The target was ribose-5-phosphate isomerase B.

Target sequence: MADFGAVRVYLGSDHAGFELKNLLVAHLTDQGHQVTDIGPAVYDAADDYPAFCIETARRVVADEGSLGIVVGGSGNGEQIAANKVEGARAGLAWSVETATLTREHNHAQIIGLGARMHSAEEATAIVEAFLATPVSPDERHGRRVRQLTDYERTGTPPALPA

Starting binder: RAEELARRILRAVDLYAAGDEEAFRREFERFRRLRALLSEAEKEAAEKHLFALLFRGEINGQEFVIAYRAIKHGEFYDPAR

Predicted structure:
Amino acid sequence: MADFGAVRVYLGSDHAGFELKNLLVAHLTDQGHQVTDIGPAVYDAADDYPAFCIETARRVVADEGSLGIVVGGSGNGEQIAANKVEGARAGLAWSVETATLTREHNHAQIIGLGARMHSAEEATAIVEAFLATPVSPDERHGRRVRQLTDYERTGTPPALPA
Amino acid sequence: RAEELARRILRAVDLYAAGDEEAFRREFERFRRLRALLSEAEKEAAEKHLFALLFRGEINGQEFVIAYRAIKHGEFYDPAR
Repeated sequence: MADFGAVRVYLGSDHAGFELKNLLVAHLTDQGHQVTDIGPAVYDAADDYPAFCIETARRVVADEGSLGIVVGGSGNGEQIAANKVEGARAGLAWSVETATLTREHNHAQIIGLGARMHSAEEATAIVEAFLATPVSPDERHGRRVRQLTDYERTGTPPALPA
Repeated sequence: RAEELARRILRAVDLYAAGDEEAFRREFERFRRLRALLSEAEKEAAEKHLFALLFRGEINGQEFVIAYRAIKHGEFYDPAR
């Protein structure tokens, strides 16, 4: 049972996401996922979110087929930080539905998650839905993802429609 | 009832995974009939029951996603397809 749908998952947070990240690490490990905790390992009320979130995204991009979760107070800054890594696509997920959609339509490899926004049960459901959902094979979504990738690589924006 | 709705869809998921097409179709039809009788609030309560089962490790993420979508949208969707 656990082998089906097992995912390699990287998690990072700042202090606001620390407790939820640790809970998710334990839960996902118990569910049979291959979990890597980027940190922080120790609570530090003064830490800054970008370093952990950027490293999480770097590991995900370097490990094809893996997924990532970046956790903060609202998840906004963490998602922004992850998106600074070339090749990373991080969506903000605030419901089971938005986690599913960003995976399917945006081919997100990473989601940002807000520890202050959700109960532990809801946050767990959001994460598991993200991990369990494959990208959509619909060519429209791949095309749009390629436009993001091309802009990121070249600096040339896609043409505006007429 | 909310808990019964969750139990019915999870049973249907088990039958689907076991390859028992006839039993799956019967159980999914019973689920749909019950779902049609429930309010939005009752369907939301069934979703929260699934959250609790997942959190406690009584179901896995794939079972959860299939069941959640069925309660929310009335559709059976296997993301592995």

All structures and effects on binding were computed predictions, and none was measured.

## Mutant 1

The starting binder, the first reference, received L to R at position 54, F to Y at position 64 and Y to Q at position 77. Predicted binding worsened sharply.

In the reference, L54 on helix 3 lay against target T124, A125 and E128, F64 on helix 4 covered target V96 and A125, and loop residue Y77 grazed target E104. The mutant could not be placed reliably on the target. Added polarity around target A125 may have been costly, but no single substitution could be blamed.

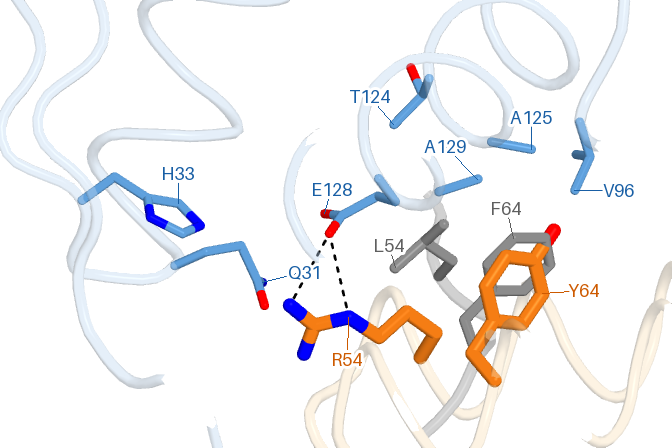
L to R at position 54 and F to Y at position 64 near target V96, T124, A125 and E128, with old side chains gray, new ones orange and target residues blue. Dashes in these pictures mark polar contacts in a single prediction; the text goes by what most predictions agree on, which may be fewer bonds.

## Mutant 2

With L to A at position 54 and E to D at position 63, the binder was, by the model's reckoning, far weaker than the reference.

Binder A54 only brushed target H27 and E128, while position 63 on helix 4 had no lasting contact in either form. Binder I59 lost its backbone hydrogen bond to target Q31, Q62 left target F4, and Y68 lost its hydrogen bond to target E97. Removing the leucine's bulk seemed the likelier cause.

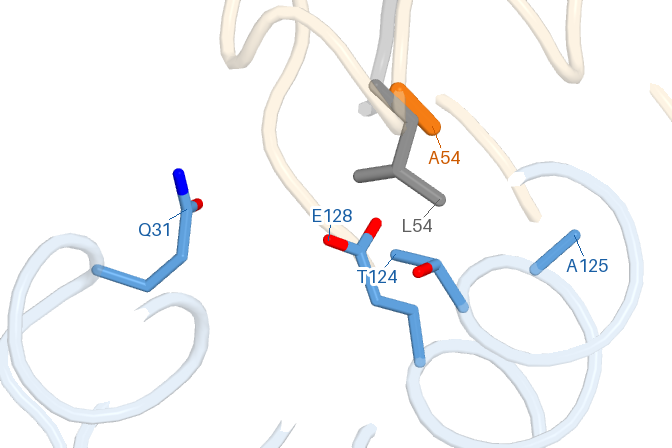
L to A at position 54, with target Q31, T124, A125 and E128.

## Mutant 3

The mutant with L to S at position 54 showed greatly reduced binding in the prediction.

Like alanine, serine only skimmed target H27 and E128, and the same hydrogen bonds to target Q31 and E97 disappeared. This lone substitution suggested that position 54 needed enough nonpolar bulk to reach the target helix around A125.

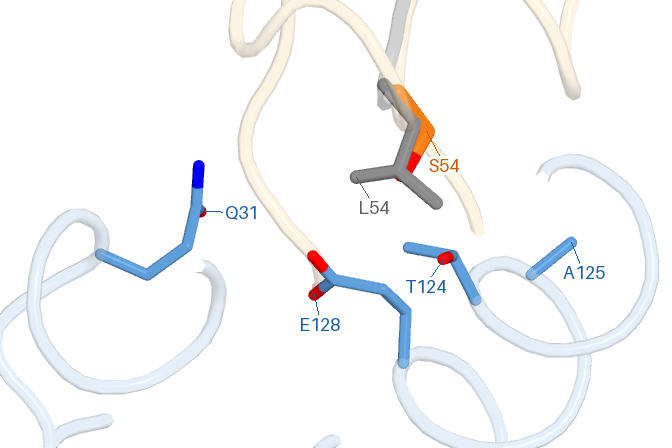
L to S at position 54, with target Q31, T124, A125 and E128.

## Mutant 4

In this model, E to G at position 63 appeared to leave the binder no better or worse at binding.

Neither residue engaged the target steadily. Glycine often destabilizes helices, but no cost was evident at this site on helix 4. The substitution was not kept.

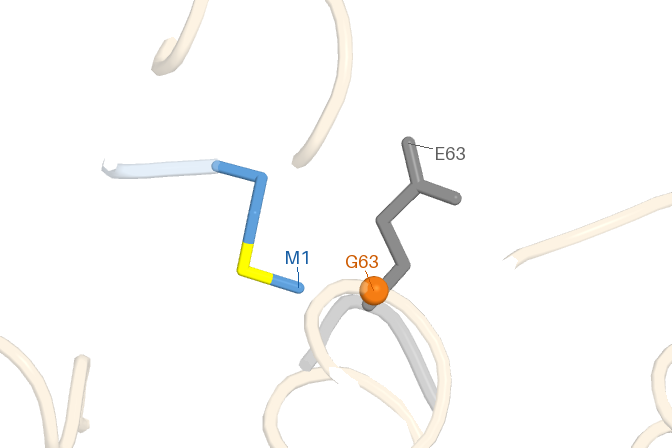
E to G at position 63, with target M1.

## Mutant 5

H to K at position 73 gave a gain in predicted affinity.

Neither side chain at this helix 4 position held a contact with the target, so the contacts did not explain the gain. The mutant became the reference, carrying K73 forward.

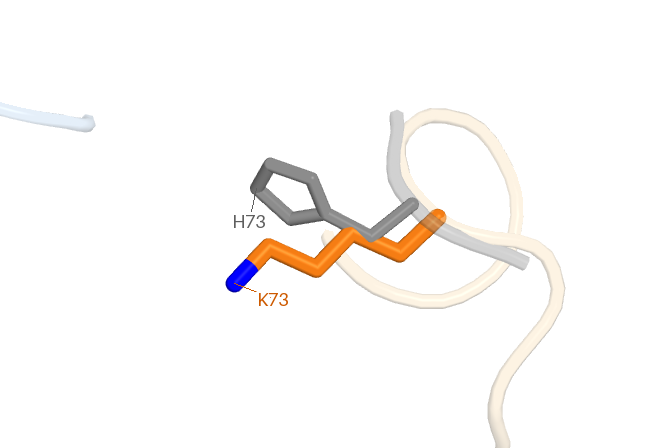
H to K at position 73, with no target residue close enough to draw.

## Mutant 6

With L to R at position 37, F to Y at position 51 and F to L at position 64, predicted binding improved.

On helix 3, Y51 kept the phenylalanine's contacts with target V96, E122 and A125 and added E121. A ring with a hydroxyl plausibly suited this nonpolar patch edged by acids. Binder L64 stayed on target A125 but gave up V96, and position 37 on helix 2 remained off the interface.

Elsewhere, binder V65 gained target T100, while the hydrogen bond from I59 to target Q31 vanished, as did the Y68 hydrogen bond and K72 salt bridge to target E97. Those polar links thus seemed dispensable. Credit could not be divided among the substitutions, and all three entered the new reference.

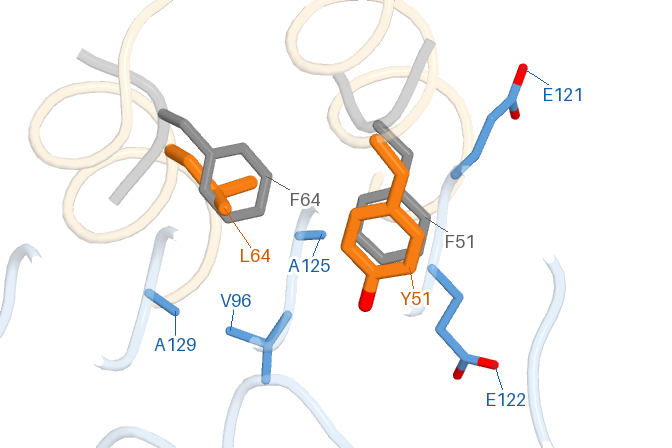
F to Y at position 51 and F to L at position 64, with target V96, E121, E122, A125 and A129.

## Mutant 7

By the model's reckoning, F to H at position 55 made a weaker binder than the reference.

F55 on helix 3 had spanned target L23, A120, E121 and T124, whereas histidine retained only E121. The smaller, more polar ring was probably a poorer match for this largely nonpolar surface.

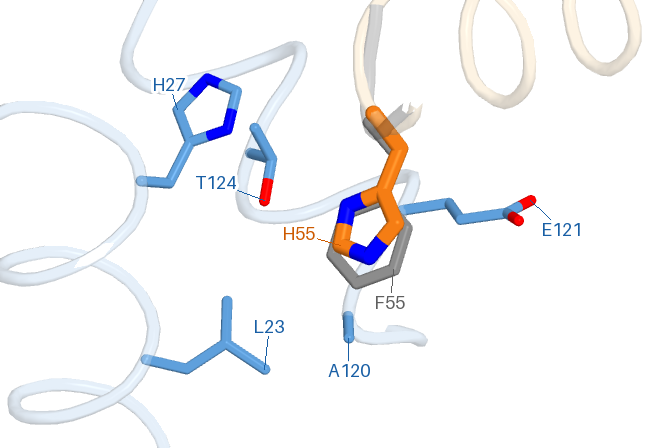
F to H at position 55, with target L23, A120, E121 and T124.

## Mutant 8

This mutant combined L to V at position 64, V to S at position 65 and Y to N at position 68. It showed a large drop in computed binding.

All three side chains on helix 4 shrank. L64 had rested on target A125 and V65 on target T100 and A129, but their replacements made only glancing contacts. Binder N68 kept target V96 and lost E97. Binder K72 now touched target E97 and K73 formed a salt bridge with it, which apparently could not make up for the thinner packing.

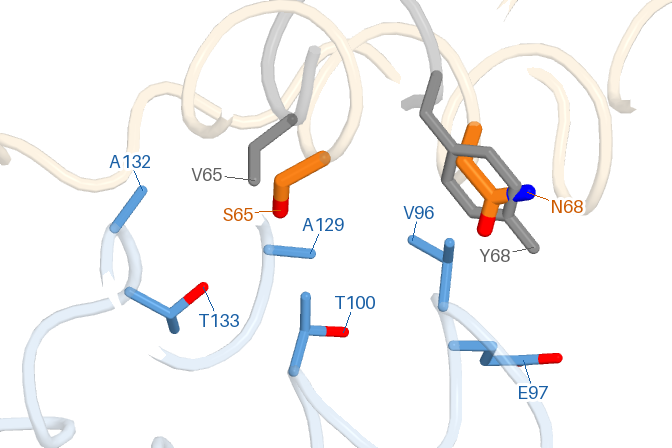
V to S at position 65 and Y to N at position 68, with target V96, E97, T100 and A129.

## Mutant 9

In this model, L to Q at position 54 with L to M at position 64 appeared to leave the binder worse at binding.

Binder Q54 hydrogen-bonded to target H27 and stayed against E128, but let go of T124 and A125. The longer M64 reached target E128 and A129 as well as A125. Meanwhile, binder Y51 lost target E121 and E122, and F55 lost target L23. The new contacts may have come at the expense of these aromatic neighbors.

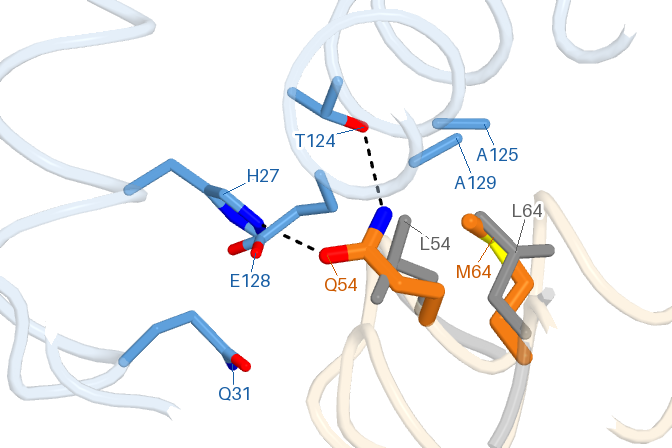
L to Q at position 54 and L to M at position 64, with target H27, T124, A125, E128 and A129.

## Mutant 10

K to R at position 43, Y to K at position 51 and K to L at position 72 together brought a large loss of predicted affinity.

Positions 43 and 72 had no stable target contact before or after. Of the tyrosine's target partners, V96, E121, E122 and A125, binder K51 retained only A125 and formed no salt bridge with the glutamates. Binder E63 picked up target M1. Loss of the broad ring was the most plausible cause, though it was not tested alone.

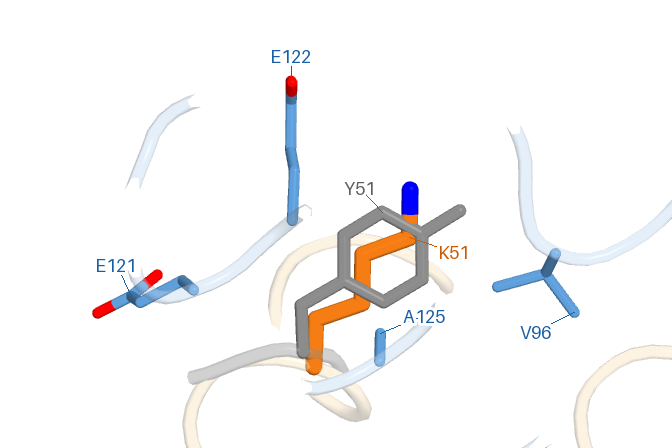
Y to K at position 51, with target V96, E121, E122 and A125.

## Mutant 11

Predicted binding with E to R at position 58 held about level.

This loop position made no persistent contact with either charge, consistent with its indifference to the reversal. The reference stayed as it was.

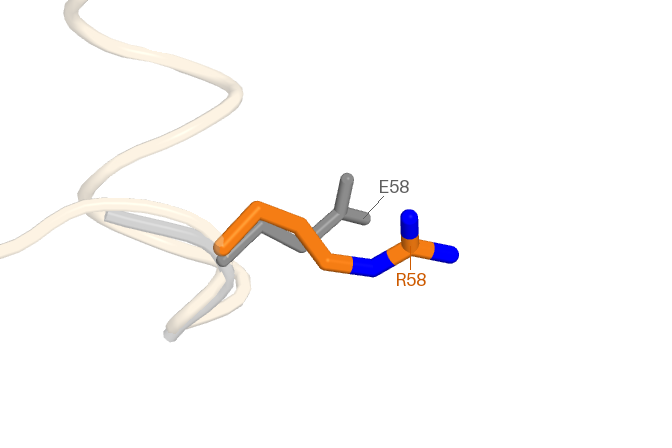
E to R at position 58, with no target residue close enough to draw.

## Mutant 12

With L to V at position 54 and A to S at position 80, the binder was modelled as stronger than the reference.

Binder V54 gave up target T124 but, unlike alanine or serine, remained seated on A125 and E128. Binder L64 gained target A129, perhaps because the compact valine let the helices settle differently. Loop position 80 lost a faint contact with target D3. Neither substitution was isolated, and both passed into the new reference.

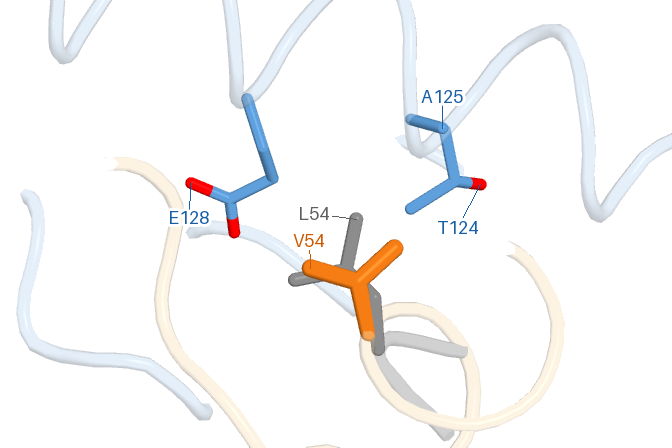
L to V at position 54, with target T124, A125 and E128.

## Mutant 13

The mutant with A to W at position 52 showed reduced binding in the prediction.

Both residues at this helix 3 site merely grazed target E121. The large ring added no real packing, and the contacts left the loss unexplained.

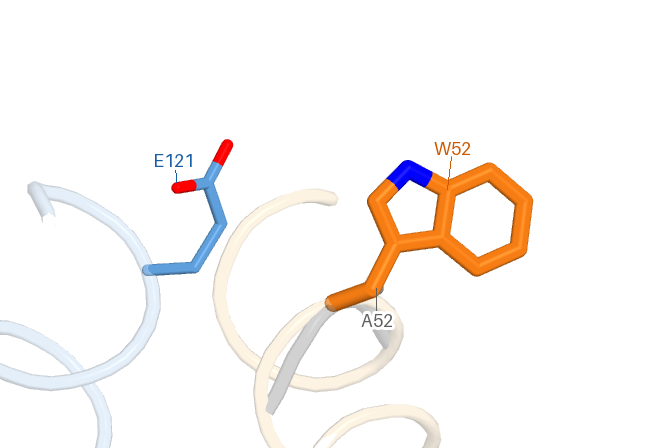
A to W at position 52, with target E121.

## Mutant 14

In this model, P to K at position 79 appeared to leave binding about the same.

The binder's loop proline had leaned on target P134, which lysine scarcely reached. That contact therefore seemed to contribute little. The reference retained P79.

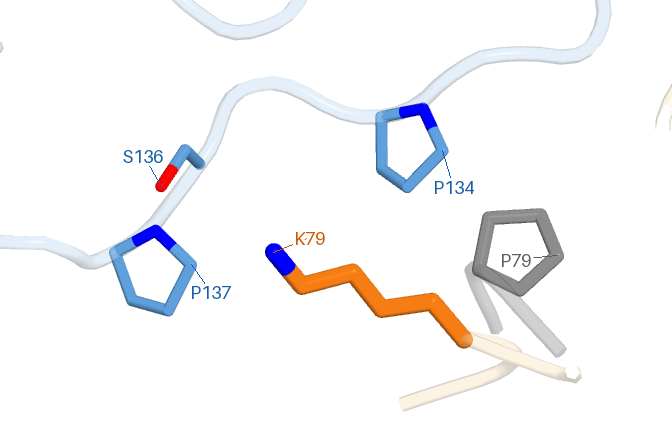
P to K at position 79, with target P134, S136 and P137.

## Mutant 15

A to M at position 52, F to L at position 55 and L to N at position 64 produced a large loss of predicted affinity.

Binder L55 kept target E121 and T124 but no longer reached L23 or A120. Binder N64 exchanged packing against target A125 and A129 for a hydrogen bond to the A125 backbone, and Y51 lost target V96. Binder M52 settled against target E121 and V54 gained target T124, but these additions were probably outweighed by the nonpolar contacts lost.

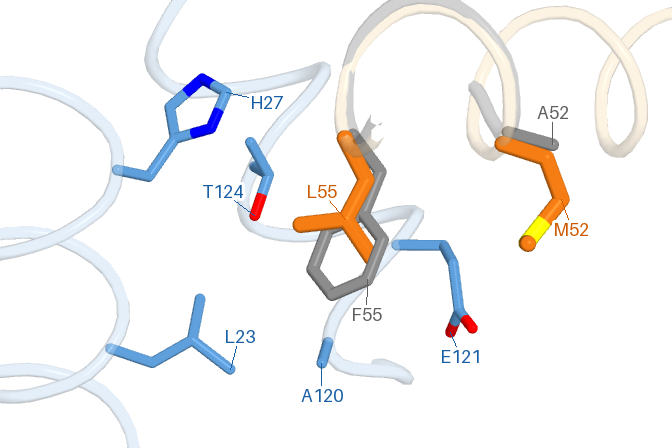
F to L at position 55 and A to M at position 52, with target L23, A120, E121 and T124.

## Mutant 16

Computed binding with V to I at position 65 held steady.

Isoleucine kept target A129 and traded T100 for A132, apparently an even exchange between similar branched, nonpolar side chains. V65 stayed in the reference.

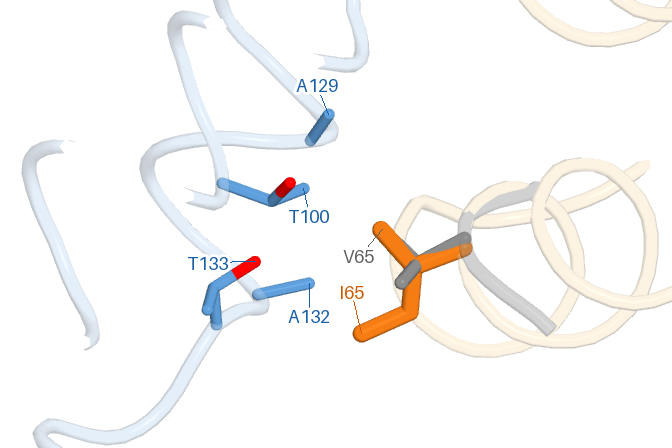
V to I at position 65, with target T100, A129, A132 and T133.

## Mutant 17

F to Y at position 55, Y to I at position 68 and R to D at position 69 made, by the model's reckoning, a much weaker binder than the reference.

Binder Y55 preserved the phenylalanine's contacts. I68 only brushed target V96, where tyrosine had covered V96 and E97. D69 lost the arginine's hydrogen bond to target T100 and salt bridge with E104, an acid it might also repel. Binder Y51 lost target E122, and L64 lost target A129. The contacts pointed toward the helix 4 substitutions without separating them or clearing Y55.

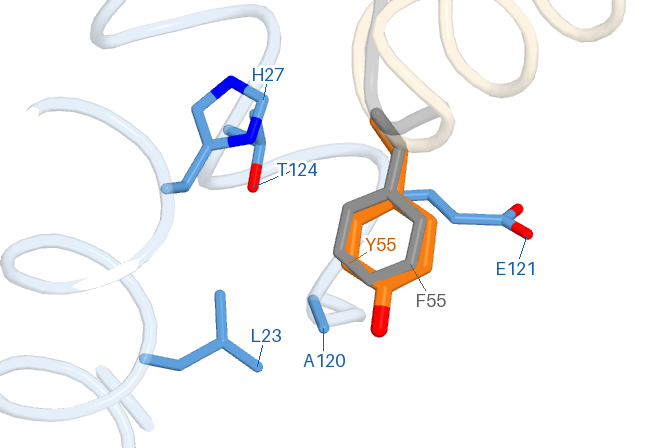
F to Y at position 55, with target L23, A120, E121 and T124.

## Mutant 18

The mutant with N to D at position 60 and Y to R at position 68 showed steeply reduced predicted binding.

Loop position 60 had no firm contact either way. The binder shifted on the target, and R68 left target V96 and E97 for a light touch on E128. Binder Y51, V54 and L64 lost target E121, A125 and A129, respectively. The tyrosine ring may have helped hold the binder in register.

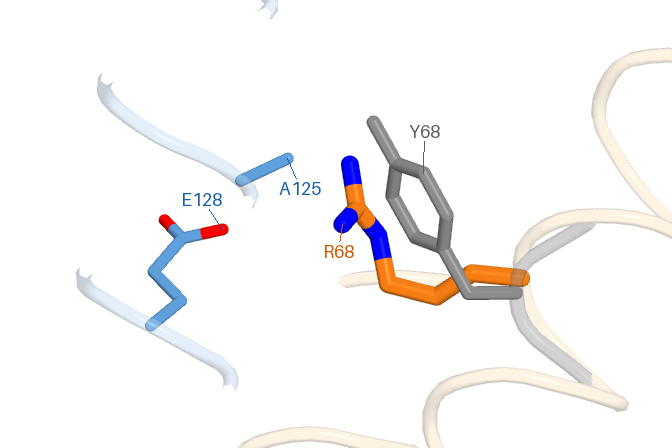
Y to R at position 68, with the old binder laid onto the new pose and target A125 and E128 drawn.

## Final design

The best design was mutant 12, predicted to bind far better than the start. It carried R37, Y51, V54, L64, K73 and S80.

Final sequence: RAEELARRILRAVDLYAAGDEEAFRREFERFRRLRARLSEAEKEAAEKHLYALVFRGEINGQELVIAYRAIKKGEFYDPSR

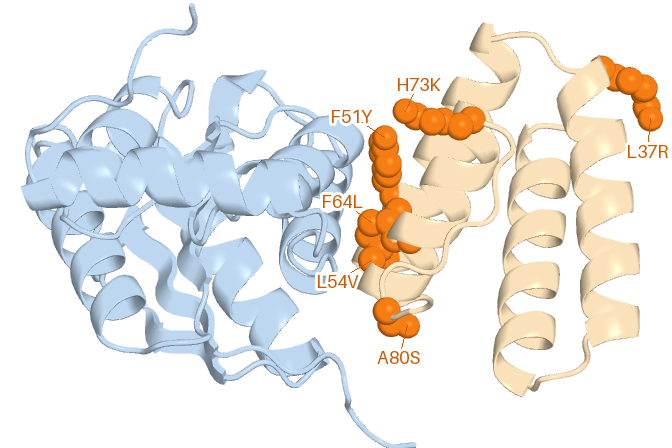
The final complex, with the target pale blue, the binder pale orange and side chains that differ from the start as orange spheres.

The predictions favored a mostly nonpolar face on binder helices 3 and 4, centered on target A125. On helix 3, that meant an aromatic ring at position 51, with tyrosine spanning target V96, E121, E122 and A125; valine or leucine at 54 against target A125 and E128; and phenylalanine at 55 reaching target L23 and A120. Single substitutions supported the importance of positions 54 and 55 most directly.

On helix 4, they favored leucine at 64 over target A125 and A129, valine or isoleucine at 65 beside target A129, tyrosine at 68 over target V96 and E97, and arginine at 69 paired with target T100 and E104. Most of that evidence came from combined substitutions. Lysine at 73 helped without a contact to explain it, while positions 58, 63 and 79 tolerated the changes tried.

The predictions disfavored tryptophan at 52, designs with very small or polar residues at 54, 64 or 65, and designs that gave up the six-membered rings at 51, 55 or 68. New hydrogen bonds and salt bridges did not rescue predicted binding when the central nonpolar packing was lost.